Nanobody design against a Pseudovibrio glyoxalase-like domain protein

Target sequence: MDADAKDLNMTVLLMQHFALPIPPDGVEDARRFYGTLLGFKEIERPQEASGHAGCWFSSGSVNLHLLGSEPFAPVTVGHPGLVVDDLAALAKKLRAASVTVTDDTILFGHYRKKVHDPFGNMIELLEPVDGGHSL

Starting nanobody (VHH): EVQLVESGGGLVQTGGSLRLSCTASGSSISGRQLGWYRQVPGTQYELVAGIFISGRTNYEDSVKGRFTISRDNAKNTLYLQMNSLKPEDTGMYYCAGFNFLLGEVSWGQGTQVTVSS

Modelled complex:
């Protein structure tokens, strides 16, 4: 931002993170699913956030916060759509680790598969069709 | 690493029950994410039921309420109780275990389940 660019044009710049609820005793399942299976790197939570059960993950610019929630209910309608580098290989690994993987129609130039984390949160996994469209 | 052997398959009438067992040797099942999978020849494998390391379970929609996955760590054995069987449940059933330390999956050889109408 240049020195005098504080004008009236305000816009969203990026998604800093997204959050999903987990049961308070779910942190180890979350580490296995998001860390080992999906390939996120777990990152340290700031001290201000560490008073509750949870864990935080990062992959490139994607930041995921898993928040211990009581009472717990999974998010089944709202979901993140995550672009991955090899959807077929990831789906094979997920199926081998007892994760249900459901195919969905091609949309926005992407192959799509839907999964649920161990707690029932829906996650959409995407891969661009050859030269797929950016939205 | 781990050797998995399924048993308990067979021929059963519609509405009947079977209990599949998957006995492990060479290492423990307790550190693995385990599942039962089925295949009709010429089709892809589908997950029937899974049990996570935590004990949380996951079921394919078509078997919910009819099938129950469980494990006995002391006997190193995974089970699938199959009730209210239907002809569409016919297939080869496999157990598998994913090892998070090694990033590897081990598969059994399979046991045939045939449900007659």
């Amino acid at each position: 931002m240049d020195a005098d660019a504080k004008d009236l044009n305000m816009t969203v710049l990026l998604m800093q993170h997204f959050a999903l609820p987990i049961p308070p005793d779910g942190v180890e399942d979350a580490r296995r699913f998001y860390g080992t299976l999906l390939g996120f790197k777990e990152i340290e939570r700031p001290q201000e956030a560490s008073g509750h059960a949870g864990c935080w993950f990062s992959s490139g610019s994607v930041n995921l916060h898993l928040l211990g929630s009581e009472p717990f209910a999974p998010v089944t309608v709202g979901h993140p759509g995550l672009v991955v580098d090899d959807l077929a290989a990831l789906a094979k690994k997920l199926r081998a680790a007892s994760v249900t993987v459901t195919d969905d129609t091609i949309l926005f130039g992407h192959y799509r598969k839907k999964v649920h984390d161990p707690f029932g949160n829906m996650i959409e996994l995407l891969e661009p069709v050859d030269g797929g469209h950016s939205l | 690493e781990v050797q998995l052997v399924e048993s308990g398959g067979g021929l059963v009438q519609t509405g009947g029950s079977l209990r599949l067992s998957c006995t492990a040797s060479g290492s423990s099942i307790s550190g693995r994410q385990l599942g039962w999978y089925r295949q009709v020849p010429g089709t892809q494998y589908e997950l029937v039921a899974g049990i996570f390391i935590s004990g949380r379970t996951n079921y394919e929609d078509s078997v919910k309420g009819r099938f129950t996955i469980s494990r006995d760590n002391a006997k190193n054995t995974l089970y699938l109780q199959m009730n209210s069987l239907k002809p569409e449940d016919t297939g080869m059933y496999y157990c598998a275990g994913f090892n998070f330390l090694l990033g590897e999956v081990s598969w059994g050889q399979g046991t045939q389940v045939t449900v007659s109408s």

The site on this glyoxalase-like domain protein spans helical residues around D29–L37 and K93–A97, the S98–T102 loop, and a loop carrying P118 and F119. Numbering is sequential along each chain, not by an antibody scheme. All structures and binding effects here are computed, not measured. Each step applies its swaps to the parent, the best design so far.

1. Q33N, S54G and R56V are strongly disfavored by the calculation. In the parent, binder Q33 hydrogen-bonds to the target's A97 backbone, S54 to target D29, and R56 forms salt bridges with target D25 and D29. The variant cannot be placed reliably, but stripping polar partners from those acids is a plausible cost.

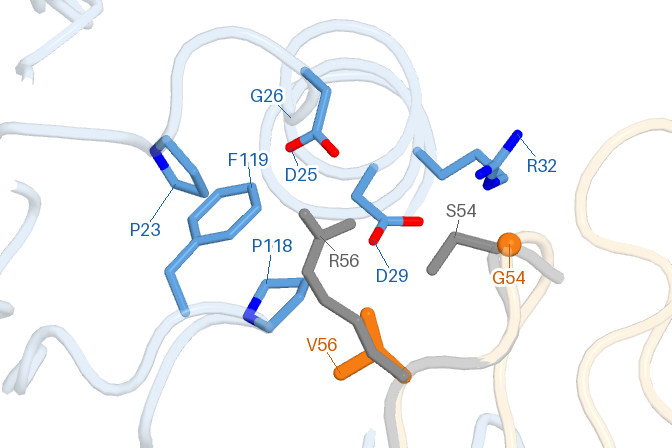
R56V and S54G on the parent's pose near target D25, D29 and F119, with old side chains gray, new ones orange and target residues blue. The close-ups each come from a single predicted structure, whose polar contacts are dashed; the text goes by what most predictions agree on, which may be fewer bonds.

2. With F52M, I53E and V105Y, predicted binding is much weaker. The original side chains rest against the target: F52 on S98 and P118, I53 on R32, and V105 on A96. No dependable pose emerges, so disrupted packing is only an inference.

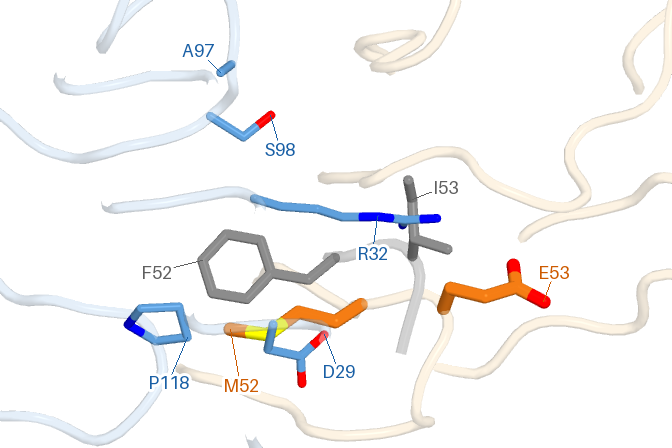
F52M and I53E beside target R32, S98 and P118.

3. I53V with G103Q is favored, and this design becomes the parent. Binder V53 keeps the contact with target R32. Where glycine had no steady partner, Q103 lies against target T36 and hydrogen-bonds to target K93. That added reach may outweigh binder Y37's lost bond to the target's A96 backbone, though neither swap is tested alone.

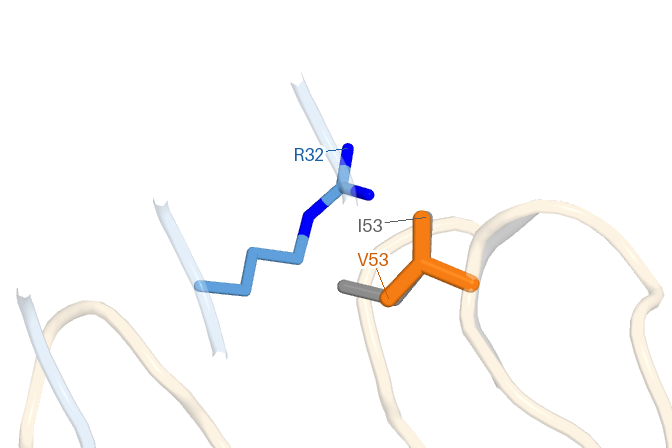
I53V beside target R32.

4. The F52P, F98W, F100A variant is expected to be a much weaker binder. Its position on the target is uncertain. The parent's F98 and F100 cover the target helices around T36, L37 and A97. Enlarging one ring, deleting the other and putting proline into CDR2 could each spoil the fit.

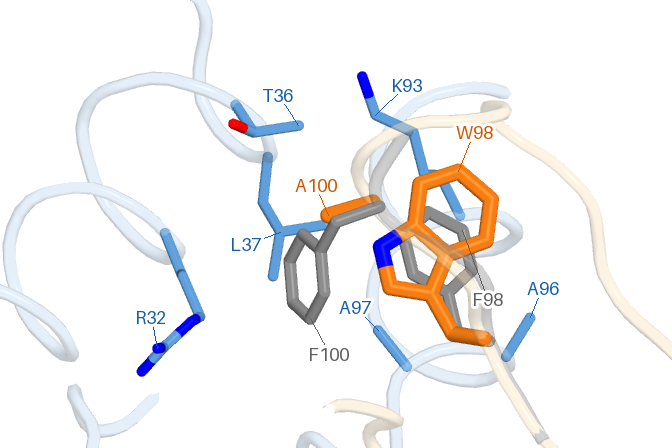
F98W and F100A on the parent's pose, near target T36, L37 and A97.

5. L34G, N58L and F100Y are computed to be very unfavorable. Leucine cannot replace binder N58's side-chain hydrogen bonds to target T100 and the S98 backbone, and glycine may loosen CDR1. Without a trustworthy pose, both explanations remain tentative.

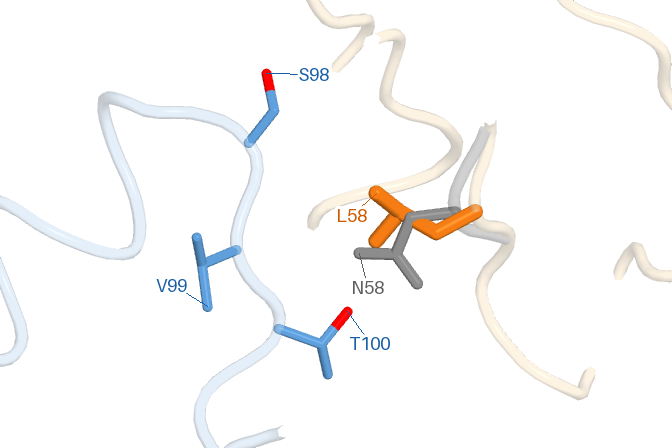
N58L on the parent's pose, near target S98, V99 and T100.

6. The calculation strongly disfavors R56M with F100L. Methionine removes the charge facing target D25 and D29, while leucine replaces a ring lying on target R32, T36 and L37. No binding mode is settled, but hydrophobic character alone appears insufficient at one or both positions.

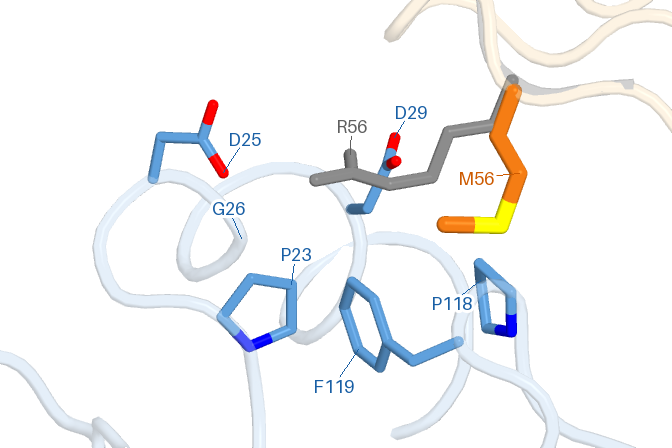
R56M on the parent's pose, near target D25, D29, P118 and F119.

7. Q33N and L102T make predicted binding stronger, and both carry forward. Binder N33 keeps the hydrogen bond to the target's A97 backbone and now also nestles against that residue, while binder Y37 regains its bond to target A96. The shorter amide may fit better, although binder T102, which has no steady contact, could contribute indirectly.

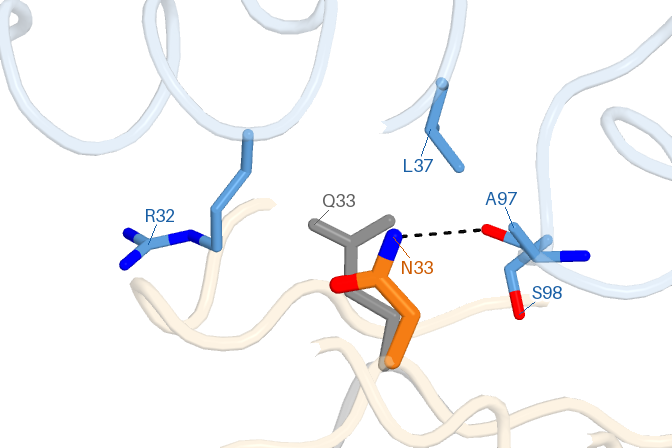
Q33N beside target A97 and S98.

8. For L34F with V53A, predicted binding is far weaker. Binder F34 retains the backbone bond to target S98, but A53 only grazes target D29 and R32. Binder R56 also loses its salt bridge to target D25, and binder N33 and F52 lose some packing. Alanine may be too small, or the new ring may shift the loops.

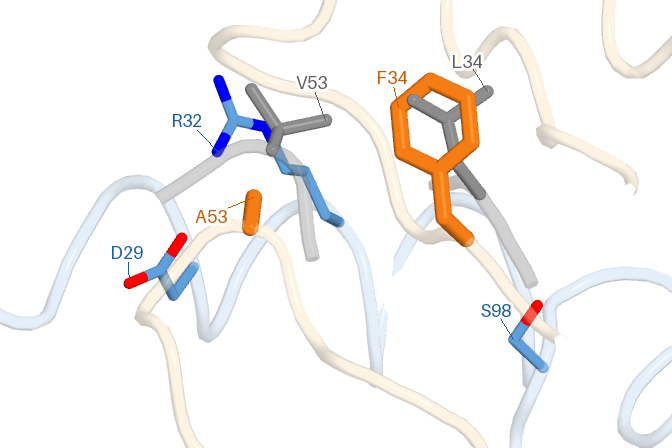
L34F and V53A with target D29, R32 and S98.

9. V53I and S54G are computed to be unfavorable. Isoleucine still meets target R32, and glycine bonds to target D29 through its backbone, but binder N33 no longer packs against target A97. These small contact changes explain little; extra loop flexibility is one possibility.

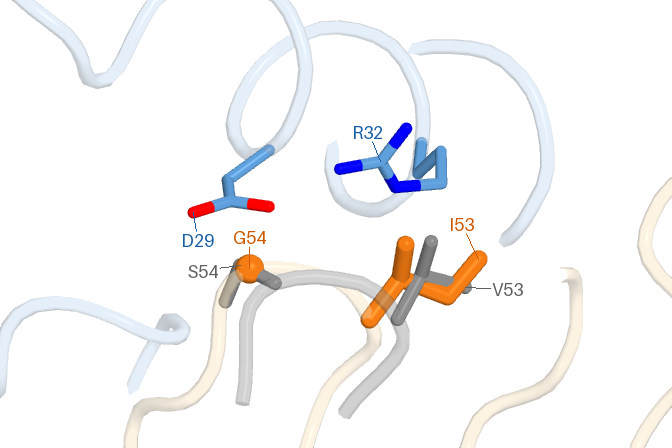
S54G and V53I beside target D29 and R32.

10. N33M, F52E and N58T give what is expected to be a far weaker binder. The swaps replace two hydrogen-bonding amides and put a carboxylate where a ring met target P118. Burying that charge could be costly, though the complex is too uncertain to confirm it.

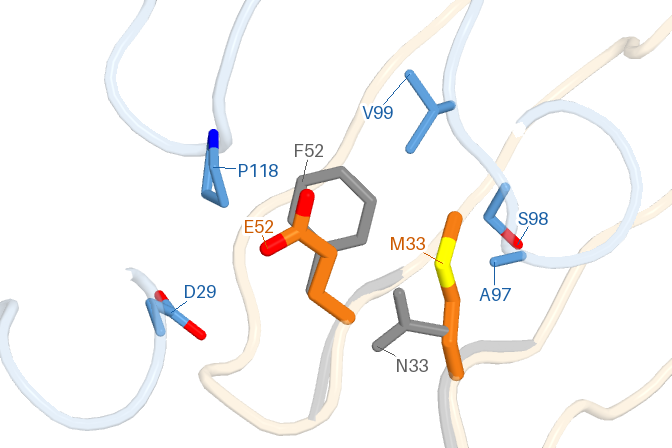
F52E and N33M on the parent's pose, near target A97, S98 and P118.

11. S54T with R56I is disfavored. Binder T54 hydrogen-bonds to the target's P118 backbone, and I56 still lies on target P118 and F119. However, the salt bridges disappear, as does binder L34's backbone bond to target S98. New packing by binder L47 and F52 apparently does not compensate.

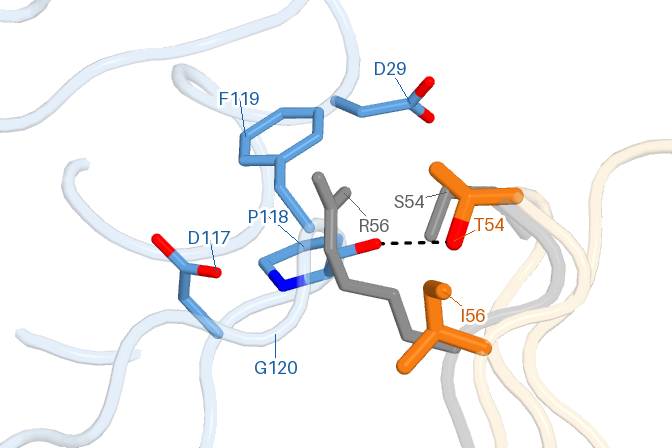
R56I and S54T near target D29, P118 and F119, with the parent overlaid on the new pose.

12. S54N, T57G and L101K are computed to be favorable, giving a new parent. Binder N54 rests on target D29 and hydrogen-bonds to the target's P118 backbone, while binder F52 trades contact with target S98 for target F33. Bridging helix and loop may help, but binder G57 and K101, though lacking steady contacts, may share the credit.

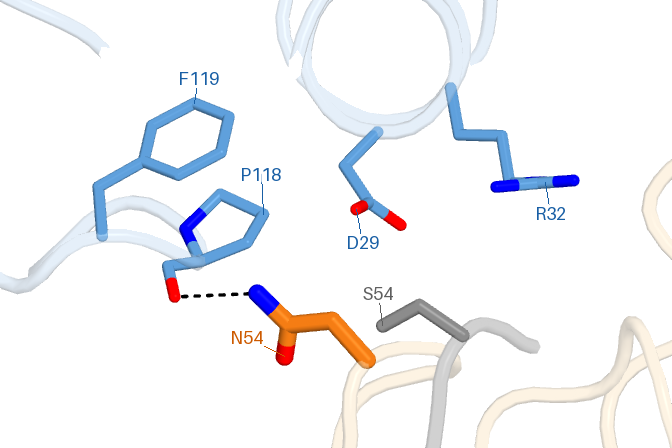
S54N beside target D29, P118 and F119.

13. After N54E and F98M, predicted binding is weaker. Glutamate loses the bond to the target's P118 backbone and brings negative charge beside target D29. Methionine keeps contact with target A97 but not target L37. Either change could account for the decline.

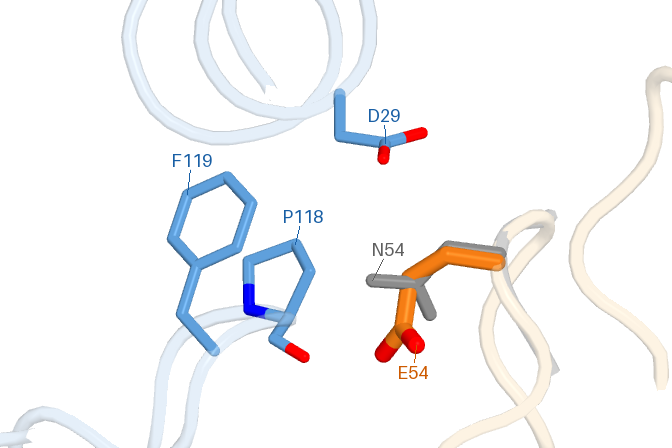
N54E beside target D29, P118 and F119.

14. The calculation disfavors V53Y with Y59F. Binder Y53 adds a hydrogen bond to target R32 and leans on target D29, which binder N54 stops packing against. Binder residue 59 only brushes target T100 either way. The larger side chain at 53 may gain contacts at its neighbor's expense.

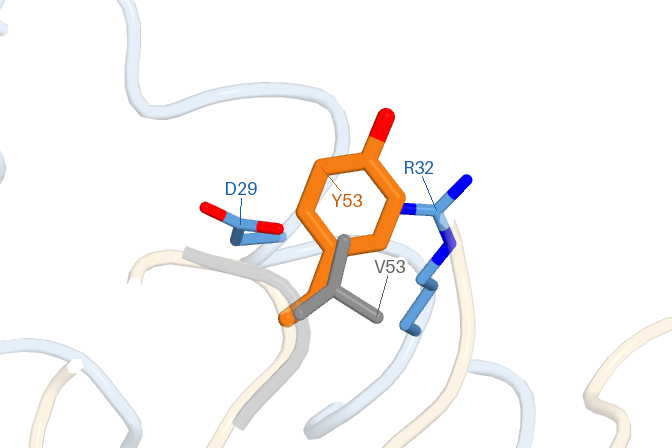
V53Y beside target D29 and R32.

15. G50E and N54K are computed to be highly unfavorable. Binder G50 sits at the edge of contact with target S98, perhaps leaving no room for glutamate, and lysine may be too long to reproduce asparagine's bridge. There is no reliable pose to check either idea against.

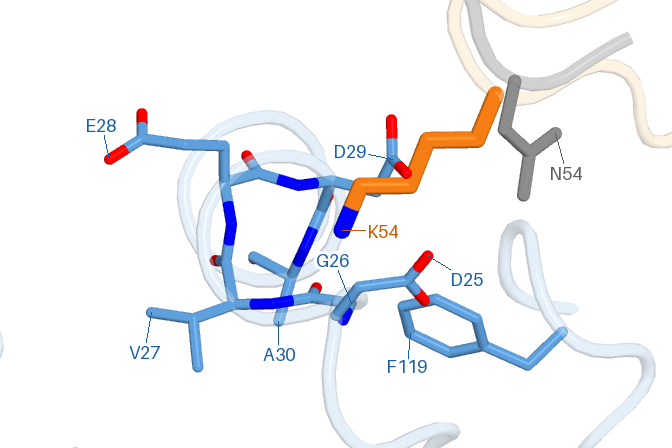
N54K on the parent's pose, near target D25, E28 and D29.

16. With L34P and F98Y, the design is expected to be a much weaker binder. The backbone bond to target S98 survives, and binder Y98 covers target L37, A96 and A97. Binder L47 loses target R95 and T100, and binder F52 loses target F33. These losses only partly explain so large a drop; proline may also strain the backbone.

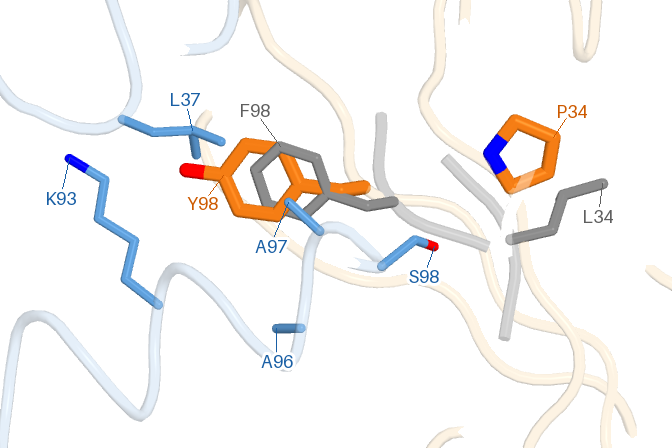
F98Y and L34P with target L37, A96, A97 and S98.

The best design comes from step 12 and carries Q33N, I53V, S54N, T57G, L101K, L102T and G103Q. Its predicted binding is much stronger than that of the start, and its interface is modelled with confidence.

Final sequence: EVQLVESGGGLVQTGGSLRLSCTASGSSISGRNLGWYRQVPGTQYELVAGIFVNGRGNYEDSVKGRFTISRDNAKNTLYLQMNSLKPEDTGMYYCAGFNFKTQEVSWGQGTQVTVSS

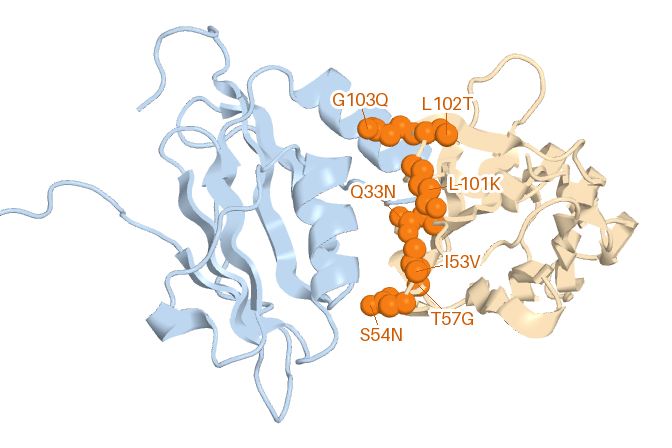
The final complex, with the target pale blue, the binder pale orange and side chains that differ from the start as orange spheres.

The predictions favor a binder that hydrogen-bonds along the target's R95–T100 backbone, using N33, Y37, N58 and the backbone of L34 and G35. Around that network they favor nonpolar packing: binder F52 on target F33 and P118, binder F98 and F100 around target L37, and binder L47 along target S98–T100.

Because swaps always came in groups, individual preferences are inferred. They point to a compact valine at binder position 53 against target R32, a neutral amide at 54 between target D29 and P118, and glutamine at 103 reaching target T36. Arginine is preferred at 56, although in the final model it lies on target P118–G120 without its earlier salt bridges. The predictions argue against combinations that replace the three phenylalanines or binder L34, R56 or N58, put charge at 50 or 54, or make 53 much smaller or larger.